The target is the peptidase S24/S26A/S26B/S26C domain-containing protein from Kandleria vitulina.

Target sequence: MKLFKVEGQSMTPSIEDGQYVIVRKKKRYKYNDIIVFTFDHRYYVKRVQSVYQDGYFVLGDCFSSSVDSRTMGLINSKDIIGSVLVVI

Starting minibinder: GPWSEEDRENFELAIEALEEMARELDGDELRVYLDALKARLRERLERTDDPEDVLDLIRELAEAFESQTVQ

Folding the sequences together gives this model.
């Protein structure tokens, strides 16, 4: 398992700035999972909106303040650290 | 107290996850510290009516791990 500190507002109100997430790696992810992944050498936390054969389409819960699949495209499963198990 | 069942389950999961991560650390001193802190957290979980007190201790424990940030 891994621990991350959340920075920013993209997952509000589900996850707030300054909270922590505990993340578990899985073989597959599904609709509505909250996942942590790498993109452009940074860590992001977003919600799985759609599952495709070649990746995952993710959105932040705060639509106006989120950088997500609308600009990043599909998230490759190799770049996924895991899904959020607990928010602290 | 006024704790929901979901609050208690989430705190128990958080404690167990942090303990699992601590077992991967090299050092008996850190394990002894974490075992003592876990005992304090569980005692407060049963005793306090304010879940924020327990949450503050869990966050203090989480800060002891060198975590990455996510956006």
């Amino acid at each position: 398992m891994k621990l991350f500190k959340v920075e920013g507002q993209s997952m509000t109100p589900s996850i707030e700035d300054g909270q922590y997430v505990i993340v578990r790696k899985k073989k597959r992810y599904k609709y509505n999972d909250i996942i942590v992944f790498t993109f452009d050498h940074r860590y992001y936390v977003k919600r799985v909106q759609s599952v495709y054969q070649d990746g995952y389409f993710v959105l932040g819960d705060c639509f106006s303040s989120s950088v997500d699949s609308r600009t990043m495209g599909l998230i490759n499963s190799k770049d996924i650290i895991g899904s959020v198990l607990v928010v602290i | 107290g006024p704790w929901s069942e979901e609050d208690r389950e989430n705190f128990e999961l958080a404690i167990e996850a942090l303990e699992e991560m601590a077992r991967e650390l090299d050092g008996d001193e850190l394990r002894v510290y974490l075992d003592a802190l876990k005992a304090r957290l569980r005692e407060r979980l049963e005793r306090t009516d304010d879940p924020e007190d327990v949450l503050d201790l869990i966050r203090e424990l989480a800060e002891a791990f060198e975590s990455q940030t996510v956006q």

Every structure and every effect on binding described here came from computation, and none was measured.

## Mutant 1: I58L + Q68G

In the starting binder, I58 in helix 3 rested against target I88. Q68, in the binder's C-terminal strand, lay against target F4 and Y43 and shared a backbone hydrogen bond with K5.

Together, the mutations were predicted to strengthen binding, and this mutant became the current lead. L58 still met target I88, while G68 kept only the backbone bond. Binder S67 and N10 gained hydrogen bonds to the target backbone at L3 and V87, respectively. Binder A14 replaced L13 against target V86, and binder M21 left target L3. Glycine's flexibility may have helped the strand pair with the target, though its effect was not separated from that of I58L.

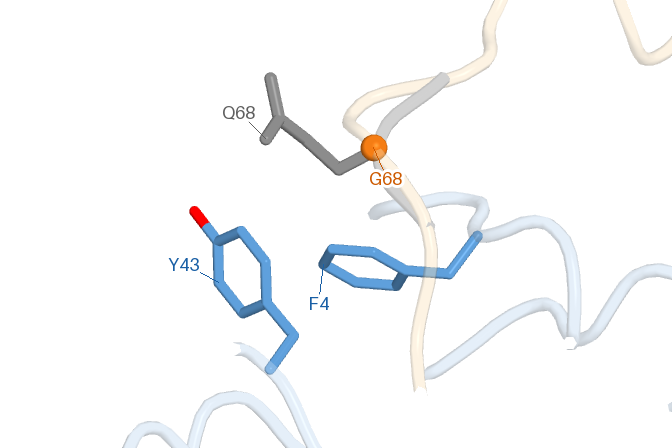
Q68G beside target F4 and Y43, with the old side chain in gray, the new residue in orange and target residues in blue. Each close-up shows one of several predicted models, with close polar atoms joined by dashes; a bond that most other predictions lack is treated as absent in the text.

## Mutant 2: A14Q + Q71N

A14 in helix 1 touched target V86. The binder's last residue, Q71, leaned on target Y44 and used its backbone to hydrogen-bond with S10, Y43 and K46.

Predicted affinity fell sharply relative to the current lead. The mutant could not be placed reliably on the target, leaving no contacts to explain the loss. Asparagine is shorter than glutamine and might have covered target Y44 less well.

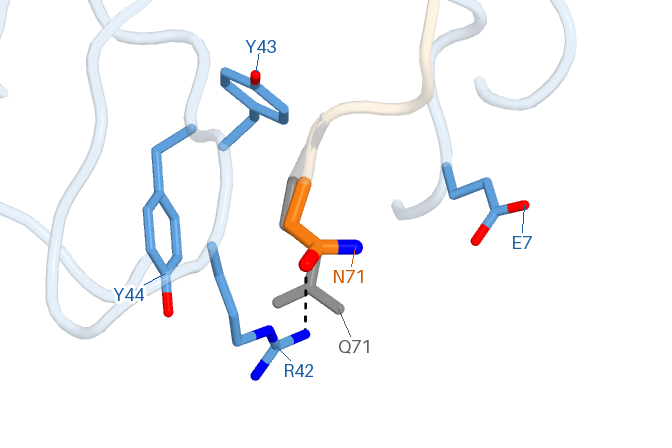
Q71N with target E7, R42, Y43 and Y44.

## Mutant 3: L18A + E66D + G68A

L18 in helix 1 contacted target I22, and E66, in the loop before the strand, grazed target L3, K5 and Y20. G68 held the backbone bond to target K5.

This combination was expected to hurt badly and was dropped. No dependable structure of the complex emerged. Trimming L18 removed hydrophobic surface and replacing G68 restricted the backbone, either of which could have mattered.

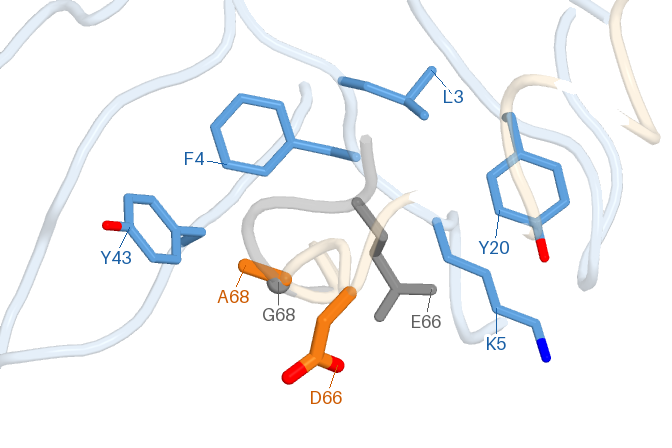
G68A and E66D near target L3, F4, K5, Y20 and Y43.

## Mutant 4: A17T + M21R + Q71E

In helix 1, A17 sat against target M1 and I22, and M21 against target M1 and K2. Q71 ended the strand beside target Y44.

Computed binding went far down, so the current lead stayed. The binding mode was uncertain, but all three mutations added polarity or charge at the interface. Arginine, for example, may have been unwelcome beside the positively charged target K2.

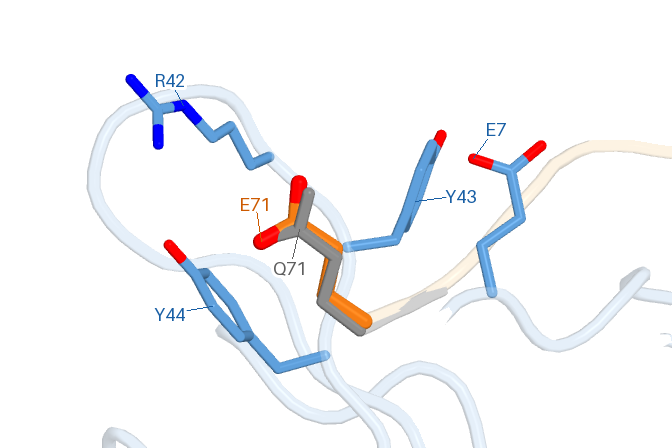
Q71E alongside target E7, R42, Y43 and Y44.

## Mutant 5: A14R + R59Y + V70Y

A14 touched target V86, and R59 in helix 3 lay along target Y20. V70 nestled among target F4, V6, V36, Y43, Y44 and V45, with its backbone bonded to K5 and E7.

The trio was predicted to weaken binding greatly and was not kept. With no trustworthy complex, the cause remained open. Tyrosine may have been too large for the enclosed space around position 70.

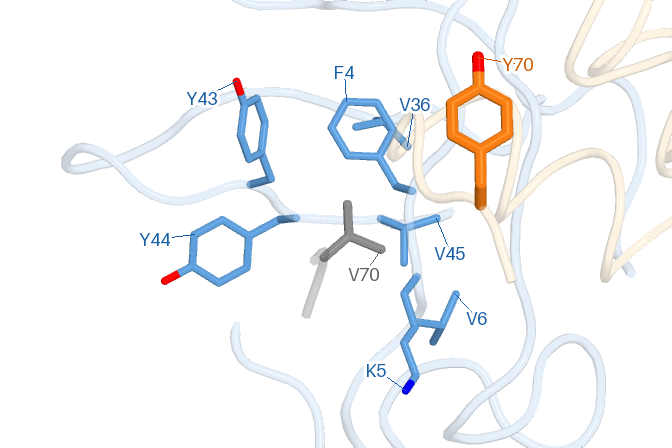
V70Y, overlaid on the current lead's pose, among target F4, K5, V6, V36, Y43, Y44 and V45.

## Mutant 6: A62G + E63L

Both positions lie in helix 3, where A62 fitted against target L3 and Y20 and E63 just brushed that tyrosine.

Predicted affinity fell well below that of the current lead, and the binder's placement became unclear. Glycine removes alanine's methyl group and tends to destabilize helices, while leucine cannot hydrogen-bond to a tyrosine hydroxyl. Either change could have loosened this patch.

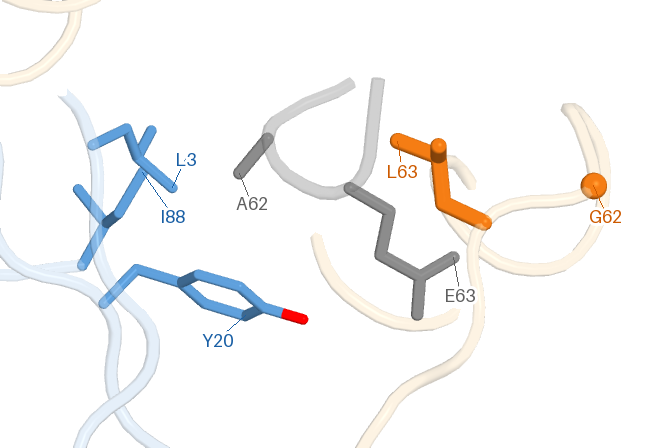
A62G and E63L, superimposed on the current lead's pose, with target L3, Y20 and I88.

## Mutant 7: A14S + E20F

Along helix 1, A14 met target V86 and E20 met target M1.

The pair was expected to hurt, though less severely than the previous mutant, and the current lead held. The modelled complex was too uncertain to show why. Serine favors helices less than alanine does, and phenylalanine may have been left exposed to solvent.

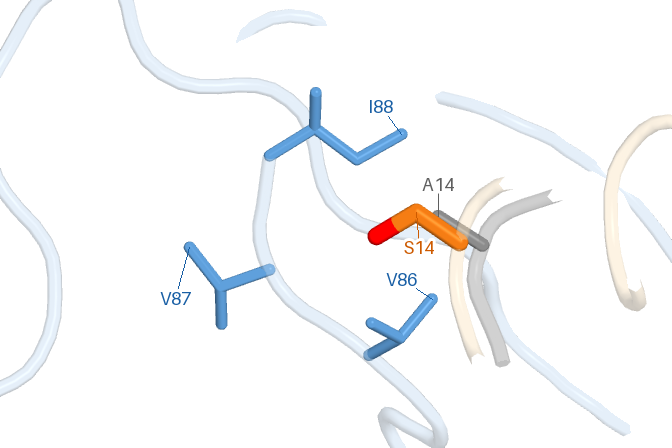
A14S next to target V86, V87 and I88.

## Mutant 8: A14Q + E16N + R44A

Of these residues, only A14 touched the target consistently, at V86. E16 in helix 1 and R44 in helix 2 made no lasting contact.

Computed binding went down steeply, and the mutant was discarded. There was no reliable interface to interpret. Removing two charged residues might have disturbed the binder's own helical bundle, so the loss could not be pinned on A14Q.

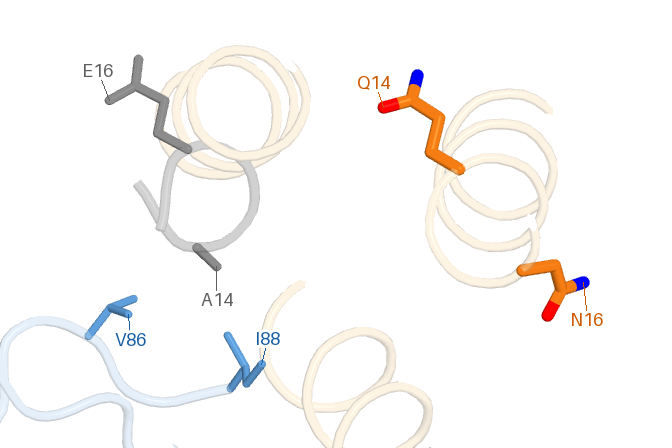
A14Q and E16N, laid over the current lead's pose, with target V86 and I88.

## Mutant 9: M21R + E66R

M21 rested on target M1 and K2, while E66 skimmed target L3, K5 and Y20.

The two arginines were predicted to weaken binding substantially, leaving the current lead in place. No clear docking arrangement was found. Both positions had been near target lysines, making charge repulsion conceivable, but losing methionine's hydrophobic contact was also a plausible cause.

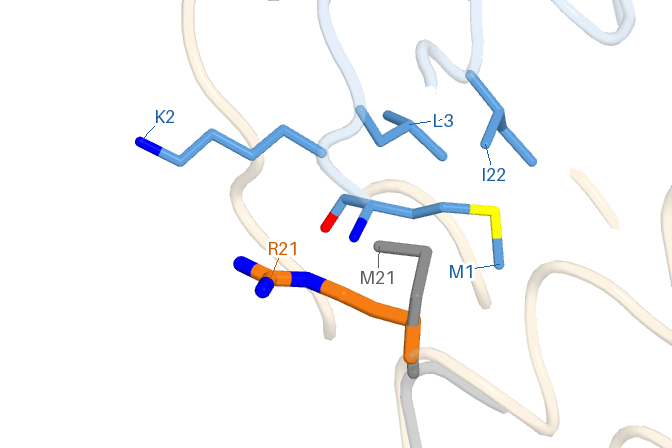
M21R, mapped onto the current lead's pose, near target M1, K2, L3 and I22.

## Mutant 10: A17V + L18F + V70L

A17 touched target M1 and I22, and L18 shared the I22 contact. V70 occupied the hollow formed by target F4, V6, V36 and Y43 through V45.

Predicted affinity fell, and these mutations were left behind. The complex could not be modelled with confidence. Each replacement was hydrophobic but larger, suggesting that at least one site had little room to spare.

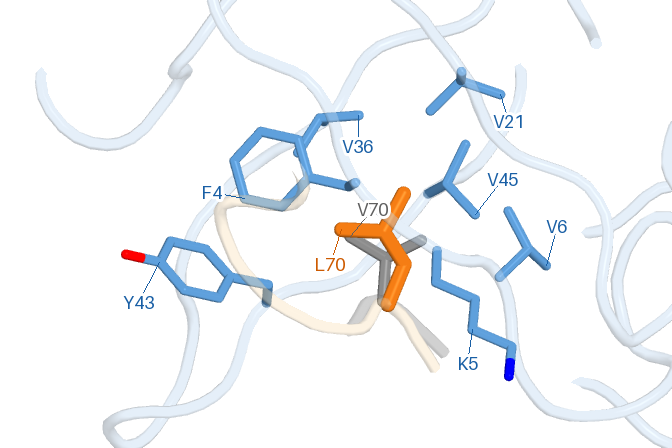
V70L among target F4, K5, V6, V21, V36, Y43 and V45.

## Mutant 11: A17N + E66D

A17 faced the nonpolar side chains of target M1 and I22. E66 made only glancing contact with target L3, K5 and Y20.

Compared with the current lead, this pair was expected to hurt considerably, and it yielded no credible bound arrangement. A polar amide may suit position 17 poorly. E66D had also appeared in mutant 3, however, and could have contributed both times.

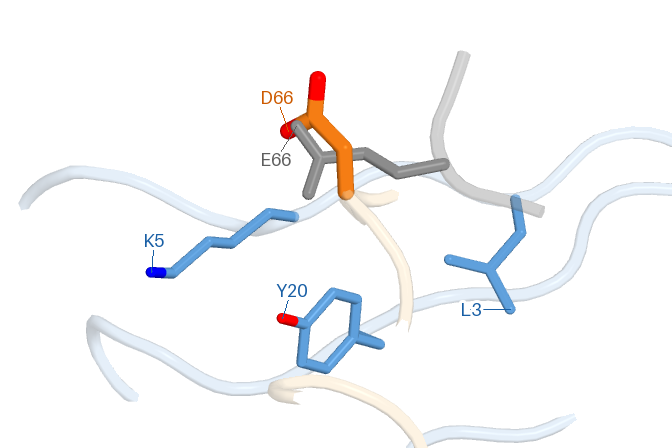
E66D, placed on the current lead's pose, beside target L3, K5 and Y20.

## Mutant 12: E66K + T69S + V70A

E66 lay at the fringe of target L3, K5 and Y20, and T69 in the strand lightly touched target F4, K5, E7 and Y43. V70 filled the hydrophobic hollow while pairing with the target backbone.

Computed binding went up, making this the current lead. K66 settled against target L3, and S69 hydrogen-bonded to target E7. A70 no longer reached target F4, V6 or V36, but still touched Y43 through V45 and kept its backbone bonds to K5 and E7.

Elsewhere, binder A14 and R59 picked up target I88, and binder E63 bonded to target Y20. Binder L18 lost target I22, and binder Q71 lost its bond to target S10. Smaller side chains may have let the strand sit more comfortably, although no single mutation could be credited.

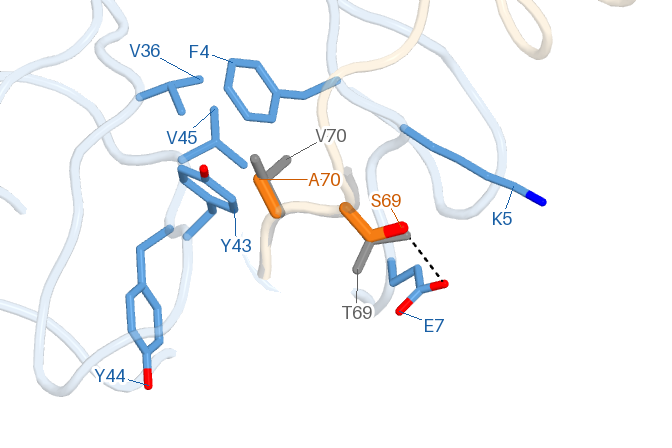
V70A and T69S with target F4, K5, E7, V36, Y43, Y44 and V45.

## Mutant 13: A39P + S67D

A39 in helix 2 had no persistent contact with the target. Loop residue S67 touched target F4 and made a backbone hydrogen bond with L3.

Predicted affinity rose, and both mutations joined the current lead. D67 retained serine's contacts, reached target K2 and added hydrogen bonding to the L3 backbone. P39 stayed off the interface, and binder K66 eased away from target L3. Aspartate's negative charge near target K2 offers a likely explanation, but proline could also have altered the binder's shape.

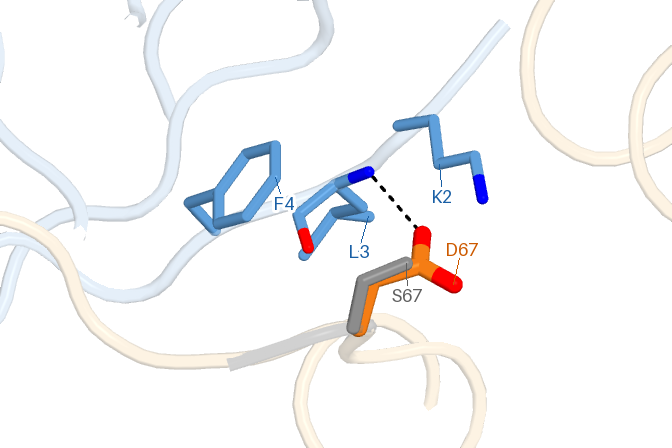
S67D against target K2, L3 and F4.

## Mutant 14: E24V + L58D + R59T

E24 in helix 1 grazed target M1. In helix 3, L58 lightly touched target I88, while R59 lay against target Y20 and I88.

These mutations were predicted to weaken binding severely and were not retained. The bound geometry was unresolved. Aspartate probably introduced charge into hydrophobic surroundings, and threonine may have been too short to bridge target Y20 and I88.

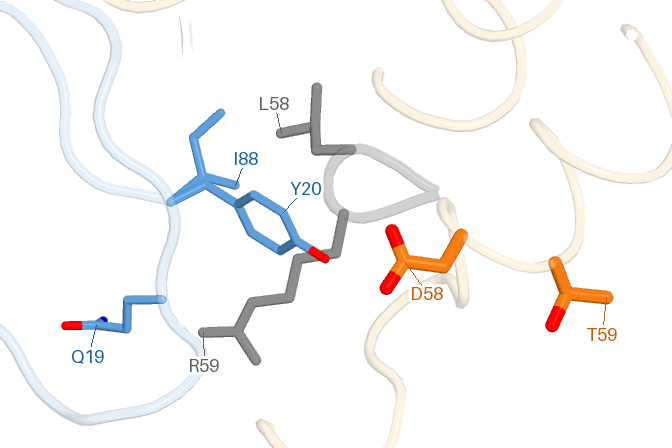
R59T and L58D, overlaid on the current lead's pose, with target Q19, Y20 and I88.

## Mutant 15: A17W + M21Q + K66L + G68K

A17 contacted target M1 and I22, and M21 spanned target M1, K2 and L3. K66 brushed target L3, K5 and Y20, while G68 paired with the K5 backbone.

Computed binding went down a long way, and the current lead was unchanged. No convincing complex was available to sort out the four effects. Tryptophan's bulk, glutamine's polarity and the loss of glycine's flexibility were all possible causes.

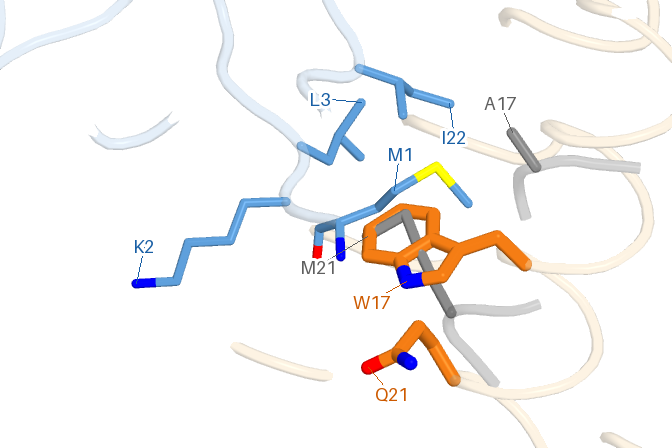
A17W and M21Q near target M1, K2, L3 and I22.

## Mutant 16: A14Q + M21L + L25M + Y33S

A14 now touched target I88, and M21 lay across target M1, K2 and L3. Neither L25, in the loop after helix 1, nor Y33 in helix 2 engaged the target consistently.

The set was expected to help, and it became the current lead. Q14 reached target V86 and I88 and hydrogen-bonded to the V87 backbone. L21 kept the hydrophobic contacts with target M1 and L3, while M25 and S33 remained off the interface.

Binder A17 traded target M1 for V86, and binder L18 and E24 gained target I88 and M1, respectively. Binder N10 lost its bond to target V87, and binder L55 left target I88. Glutamine may thus have taken over N10's anchoring role. Since A14Q also appeared in mutants 2 and 8, any benefit probably depended on the surrounding sequence.

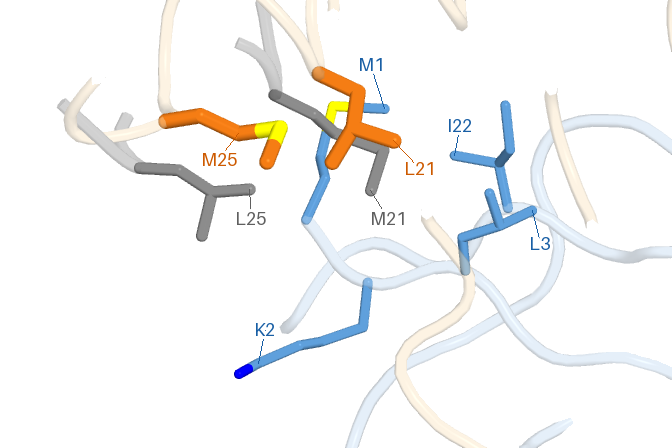
M21L and L25M with target M1, K2, L3 and I22.

## The resulting design

Mutant 16 was the best design overall, with predicted binding far stronger than at the start. It carried A14Q + M21L + L25M + Y33S + A39P + I58L + E66K + S67D + Q68G + T69S + V70A.

Final sequence: GPWSEEDRENFELQIEALEELAREMDGDELRVSLDALKPRLRERLERTDDPEDVLDLLRELAEAFKDGSAQ

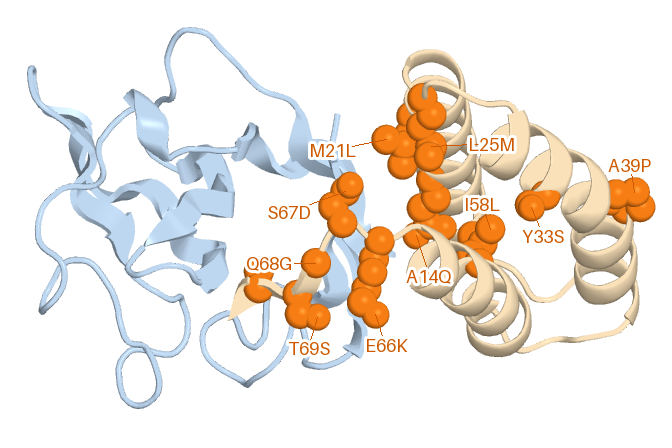
The whole final complex, with the target in pale blue, the binder in pale orange and side chains that differ from the start as orange spheres.

## What this target wants

The predictions favor a binder that pairs a short strand with the target's backbone and covers the neighboring hydrophobic surface with two helices. Because mutations always came in groups, preferences at individual positions are inferences.

In the strand, small residues are favored at 68 through 70. Binder G68 and A70 supply backbone bonds along target K5 and E7, with binder S69 beside target E7. Glutamine at 71 lies against target Y44 and bonds through its backbone to Y43, V45 and K46. Just before the strand, aspartate at 67 suits target K2 and the L3 backbone.

In helix 1, the favored pattern is glutamine at 14 to reach the target V87 backbone, alanine at 17, and leucines at 18 and 21. Together these cover target M1, L3, I22, V86 and I88, with binder E20 and E24 also meeting target M1. In helix 3, L58 and the long R59 side chain cover target I88, while binder R59, a compact A62 and a hydrogen-bonding E63 surround target Y20.

Predicted affinity fell in combinations that enlarged A17, replaced G68, put anything bigger than valine at 70, or changed Q71. The same was true of arginine or glutamine at 21, aspartate at 58 or 66, and glycine at 62. Overall, the predictions favor backbone pairing and a close fit of modest side chains over added bulk.